Reading a minibinder interface with an SMI1/KNR4 family protein

How does a small helical protein cover a surface where nonpolar patches lie among charged side chains and exposed backbone? That is the problem this site, on an SMI1/KNR4 family protein from Pseudomonadota, poses for a 65-residue minibinder. All structures here are modelled, and all binding effects are predicted from them rather than measured.

Target: MAKFELYAAEQLPQGFEFPAEIKDFAATGKHPDLGPWWFIDANSRAGKLAYSARQHDGRNLIPFAKVDDGRGDVACFDGDDLSGDPKVLMLVLDDSGRSYSFTNFSQWKAAALKDAAN

Starting binder: SSPAERTFEYLIRELDEAAAEARRGGREAAVEYSFVLDLVRFLLRKPGPEAARRLEEYVEEIRRQ

Predicted structure:
């Protein structure tokens, strides 16, 4: 299990809070096997590039995971959701036109675990 | 060189370095390369005044890191 860093406070929208569970995963490096999904380390090359891509369409996205199964989708929190349990919005990097989301981190994680069971 | 050329050169350099790291082995480096490739393709595929400005801001921001 590998540790990762989340984006720093100065990179985040005012009042935004990561869900407690992902903060725990980042701090401990302990999380379920999510199959092809990998948490993004904010300090990695991919983490820096994902940050650069976060607002390409006007949404205020905060990337946190990327899938490695040929889709190449990036899971992001909705940076305009200040509830402390933000919606998950997908940044789709190809030209497919797919668009999808999850109510919160827990729902995204359930979907990722389902992918991992296959 | 222009800001757009510097941005392109920066992205290609990041991709080349990620590829070199992946050739040295390890699943994490291979996954990192795959992510970097997808992101570079995305950033270069969305050309235009807005995309170019965002890429310039990105390059300037990370040069301070």
């Amino acid at each position: 299990m590998a540790k990762f860093e989340l984006y720093a406070a100065e990179q985040l929208p005012q009042g935004f809070e990561f869900p407690a569970e992902i903060k725990d995963f980042a701090a401990t490096g302990k999380h379920p096997d999510l199959g092809p999904w990998w948490f993004i380390d904010a300090n990695s090359r991919a983490g820096k590039l994902a940050y650069s891509a976060r607002q390409h369409d006007g949404r205020n996205l905060i990337p946190f995971a990327k899938v490695d199964d040929g889709r190449g989708d990036v899971a992001c929190f909705d940076g305009d959701d200040l509830s402390g349990d933000p919606k998950v919005l997908m940044l789709v990097l190809d030209d497919s036109g797919r668009s999808y989301s999850f109510t919160n981190f827990s729902q995204w994680k359930a979907a990722a675990l389902k992918d991992a069971a296959n | 060189s222009s800001p757009a050329e510097r941005t392109f050169e920066y992205l290609i350099r990041e991709l080349d370095e990620a590829a070199a790291e992946a050739r040295r082995g390890g699943r994490e480096a291979a996954v990192e390369y795959s992510f970097v490739l997808d992101l570079v393709r995305f950033l270069l595929r969305k050309p235009g005044p807005e995309a170019a400005r965002r890429l310039e801001e990105y390059v300037e921001e990370i040069r301070r890191q």

Each design changes the working design, the best binder so far. Target residues are always marked as such; the rest are the binder's.

Problem: Is E32->W, in helix 2, expected to increase affinity?

Solution: No; a large decrease is expected. E32 hydrogen-bonds to the backbone of target R45 and A46, at the start of a helix. Tryptophan touches both but loses those bonds, and the binder shifts. A carboxylate probably suits this helix end better than a bulky ring does.

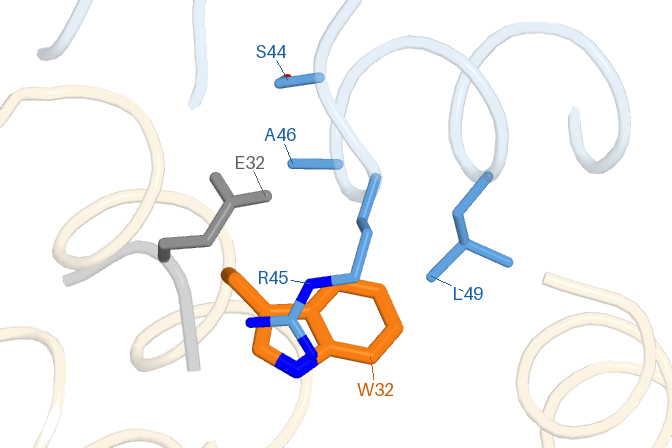
E32->W near target S44, R45, A46 and L49, with the old side chain gray, the new one orange and target residues blue. Dashes in these pictures mark polar contacts in a single prediction; some don't hold up in repeat predictions, and the text doesn't count them.

Problem: Following L55->Y, in helix 3, how does the binder compare with the working design?

Solution: It is predicted to bind better, and the change is kept. Leucine grazes target S52, while tyrosine has no lasting target contact. L43 gains contact with target S52 and two contacts elsewhere lapse, so the benefit may be indirect.

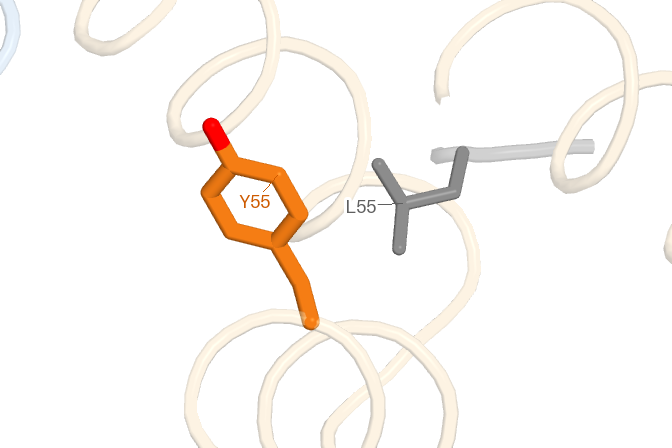
L55->Y, with the old binder laid onto the new pose and no target residue near enough to draw.

Problem: Would dropping the design with E17->R and L43->F mean missing a better binder?

Solution: No; predicted binding declines. In helix 1, position 17 trades a salt bridge to target R45 for a like charge beside it. In helix 2, F43 keeps leucine's contacts and adds target H56. Repulsion is the likelier cause, though neither change is tested alone.

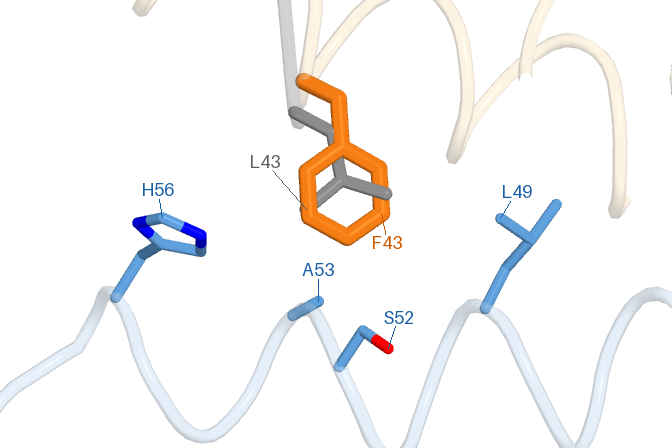
L43->F among target L49, S52, A53 and H56.

Problem: Can the variant with E14->Q and P47->Q out-bind the working design?

Solution: Yes, it is predicted to, and both changes join Y55 in the working design. In helix 1, Q14 replaces a salt bridge to target R45 with a hydrogen bond. Position 47, in helix 2, has no stable target contact either way. The contacts do not reveal which change helps.

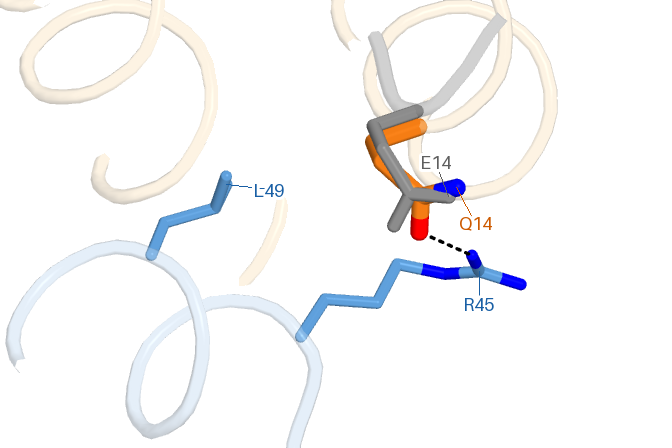
E14->Q near target R45 and L49.

Problem: Are R27->Q and K46->M, toward opposite ends of helix 2, expected to increase affinity?

Solution: No; little change is expected. Q27 still rests against target W38, and M46 against target H56, suggesting that neither contact needs a positive charge.

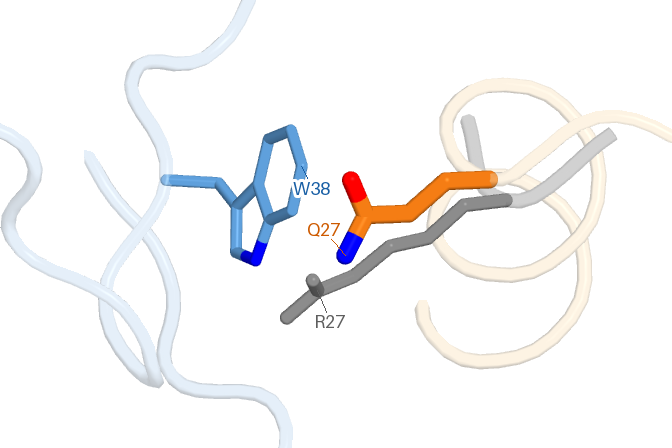
R27->Q beside target W38.

Problem: Following F42->Y, in helix 2, how does the binder compare?

Solution: It is predicted to bind comparably, so F42 stays. Either ring lies against target A53, H56 and L93, and the added hydroxyl finds no new partner.

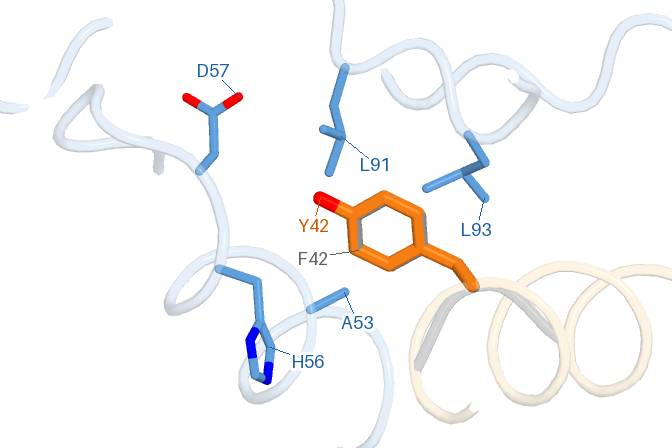
F42->Y among target A53, H56, L91 and L93.

Problem: If I set aside A18->R, in helix 1, do I miss a better binder?

Solution: No; predicted binding falls sharply. Alanine only brushes target R45, whereas arginine presses against it. This plausibly brings crowding and positive charge where E17 and E21 form their salt bridges.

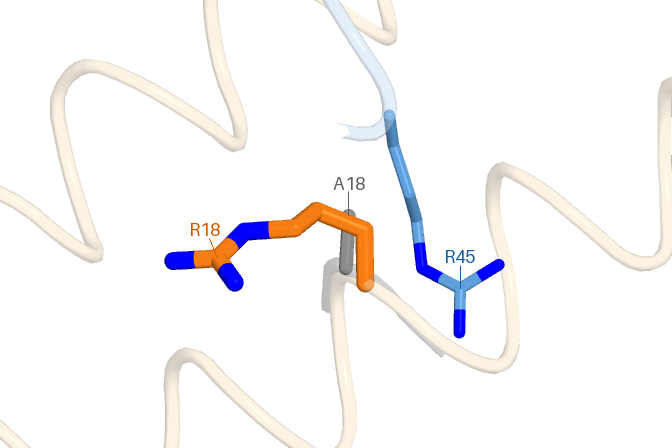
A18->R beside target R45.

Problem: Can F35->W with V36->D, midway along helix 2, out-bind the working design?

Solution: No, it is predicted to fall short. W35 reaches target I40 but loses target V67 and D68. D36 adds a salt bridge to target R45 and a hydrogen bond to the backbone of target A46, while S34 loses its bond to target D68. Burying a charge beside target L49, or fitting the larger ring, may cost more than the new bonds repay.

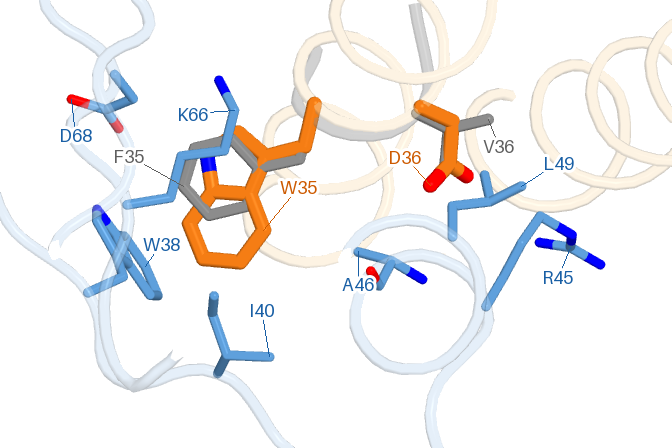
F35->W and V36->D among target W38, I40, R45, A46, L49 and K66.

Problem: Is F35->M expected to increase affinity?

Solution: No; about the same affinity is expected. Methionine keeps target W38, A46 and K66 and trades target V67 and D68 for I40. A flexible nonpolar chain apparently can stand in for the ring.

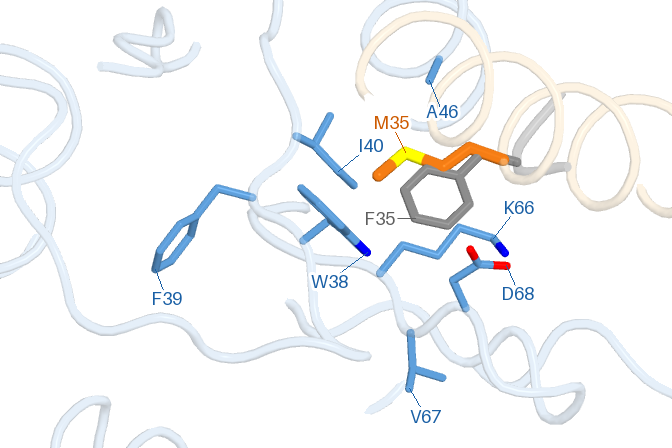
F35->M among target W38, I40, A46, K66, V67 and D68.

Problem: Following A18->D, how does the binder compare?

Solution: It is predicted to bind worse. D18 gains a salt bridge to target R45, but Q14, E17 and E21 all lose their bonds to that arginine. Since both charges do worse here, alanine's small size may be what matters.

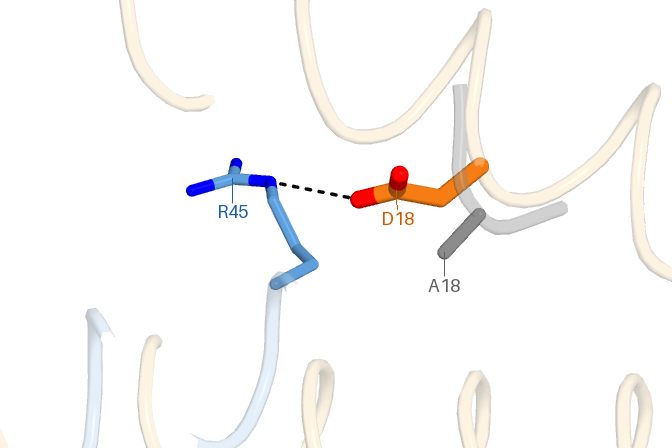
A18->D beside target R45.

Problem: Would passing over L11->F with K46->E mean missing a better binder?

Solution: No, predicted binding is about the same. In helix 1, F11 makes fuller contact with target L49 than leucine does, and position 46 still touches target H56 despite its reversed charge.

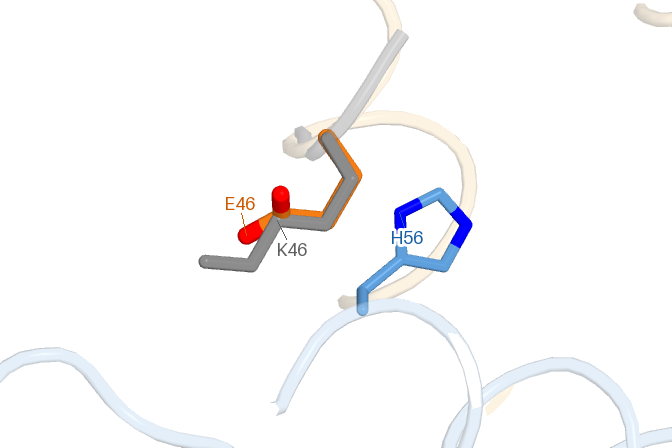
K46->E beside target H56.

Problem: Can S34->A with F35->M out-bind the working design?

Solution: No, the prediction is a tie. Alanine gives up serine's hydrogen bond to target D68, while M35 holds on to target W38, A46 and K66. Since F35->M alone also ties, that bond seems dispensable.

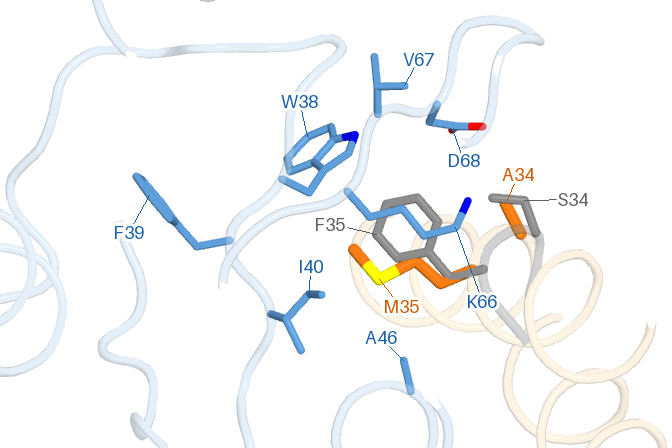
S34->A and F35->M near target W38, A46, K66 and D68.

Problem: Are E32->D and F35->M expected to increase affinity?

Solution: No; no real change is expected. M35 sits much as it does alone. The shorter D32 keeps the hydrogen bond to the backbone of target A46, though not to target R45, which appears to be enough.

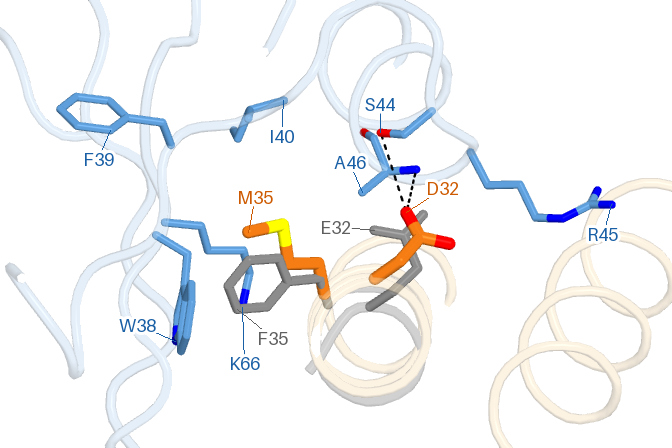
E32->D and F35->M near target W38, I40, R45, A46 and K66.

Problem: Following E32->Y and F42->V, how does the binder compare?

Solution: It is predicted to bind far worse, and its placement is too uncertain to read new contacts. The changes remove both the carboxylate that binds the target backbone and the ring covering target A53, H56 and L93. Either loss could contribute.

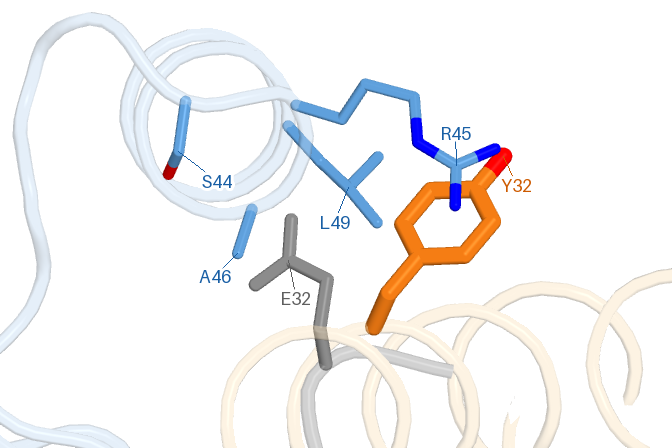
E32->Y with target S44, R45, A46 and L49.

Problem: If I leave out F35->M with F42->Y, do I miss a better binder?

Solution: No, it is predicted to bind about the same. M35 still meets target W38, A46 and K66, and Y42 keeps all of phenylalanine's partners. Two separately neutral changes remain neutral together.

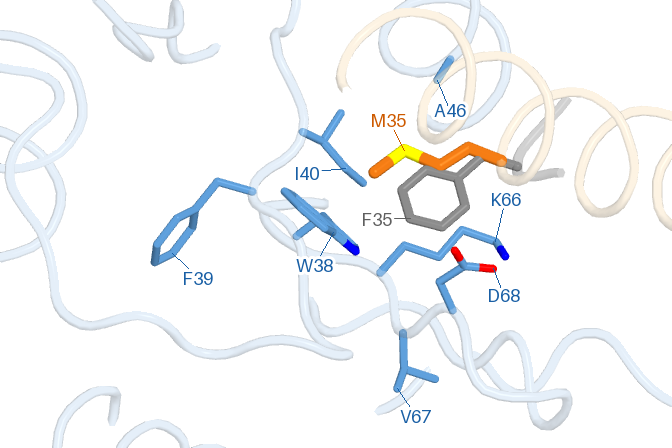
F35->M near target W38, I40, A46 and K66.

Problem: Can Q14->Y with F35->S out-bind the working design?

Solution: No, it is predicted to tie. Y14 exchanges its hydrogen bond for packing against target R45, K48 and L49, while the small S35 retains only target K66. A gain may offset a loss, or position 35 may matter less than its contacts suggest.

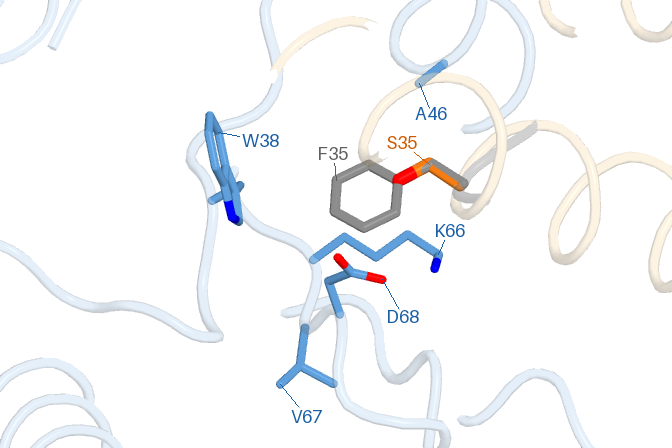
F35->S with target W38, A46, K66, V67 and D68.

Problem: Is V40->F, in helix 2, expected to increase affinity?

Solution: No; a decrease is expected. Valine lightly touches target L49, and phenylalanine finds no consistent target contact. So small a difference in contacts does not explain the decline.

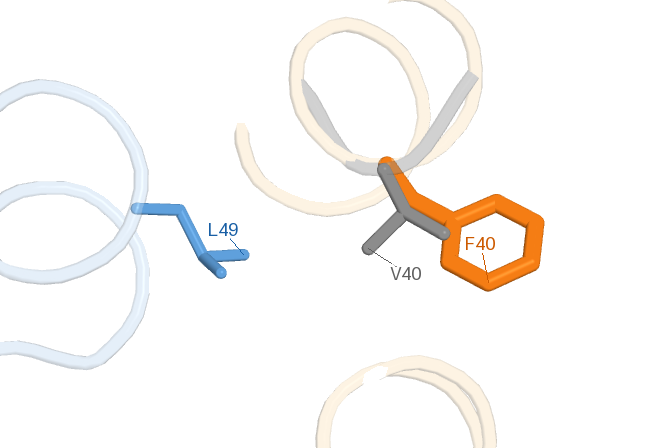
V40->F near target L49.

The best design overall carries E14->Q, P47->Q and L55->Y, and is predicted to bind far better than the start.

Final binder: SSPAERTFEYLIRQLDEAAAEARRGGREAAVEYSFVLDLVRFLLRKQGPEAARRYEEYVEEIRRQ

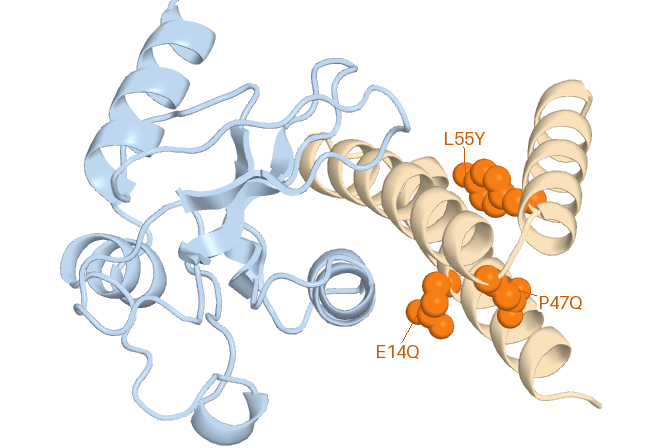
The final complex, with the target pale blue, the binder pale orange and side chains that differ from the start as orange spheres.

The predictions favor a binder whose second helix lays nonpolar side chains, V36, L39, F42 and L43, across target L49, A53 and L93 and their neighbors. Position 42 takes phenylalanine or tyrosine, and position 35, beside target W38, takes phenylalanine or methionine. Position 32 does best with an acid that can reach the target backbone, and D38 pairs with target K66. Positions 27, 34 and 46 appear tolerant.

On helix 1, the predictions favor surrounding target R45 with Q14, E17 and E21 while keeping position 18 small. They also favor Y55 and, in company with Q14, Q47, although neither Y55 nor Q47 holds the target directly. They argue against aromatic rings at 32 or 40 and either charge at 18, and, less certainly because the changes come in pairs, against arginine at 17 or aspartate at 36.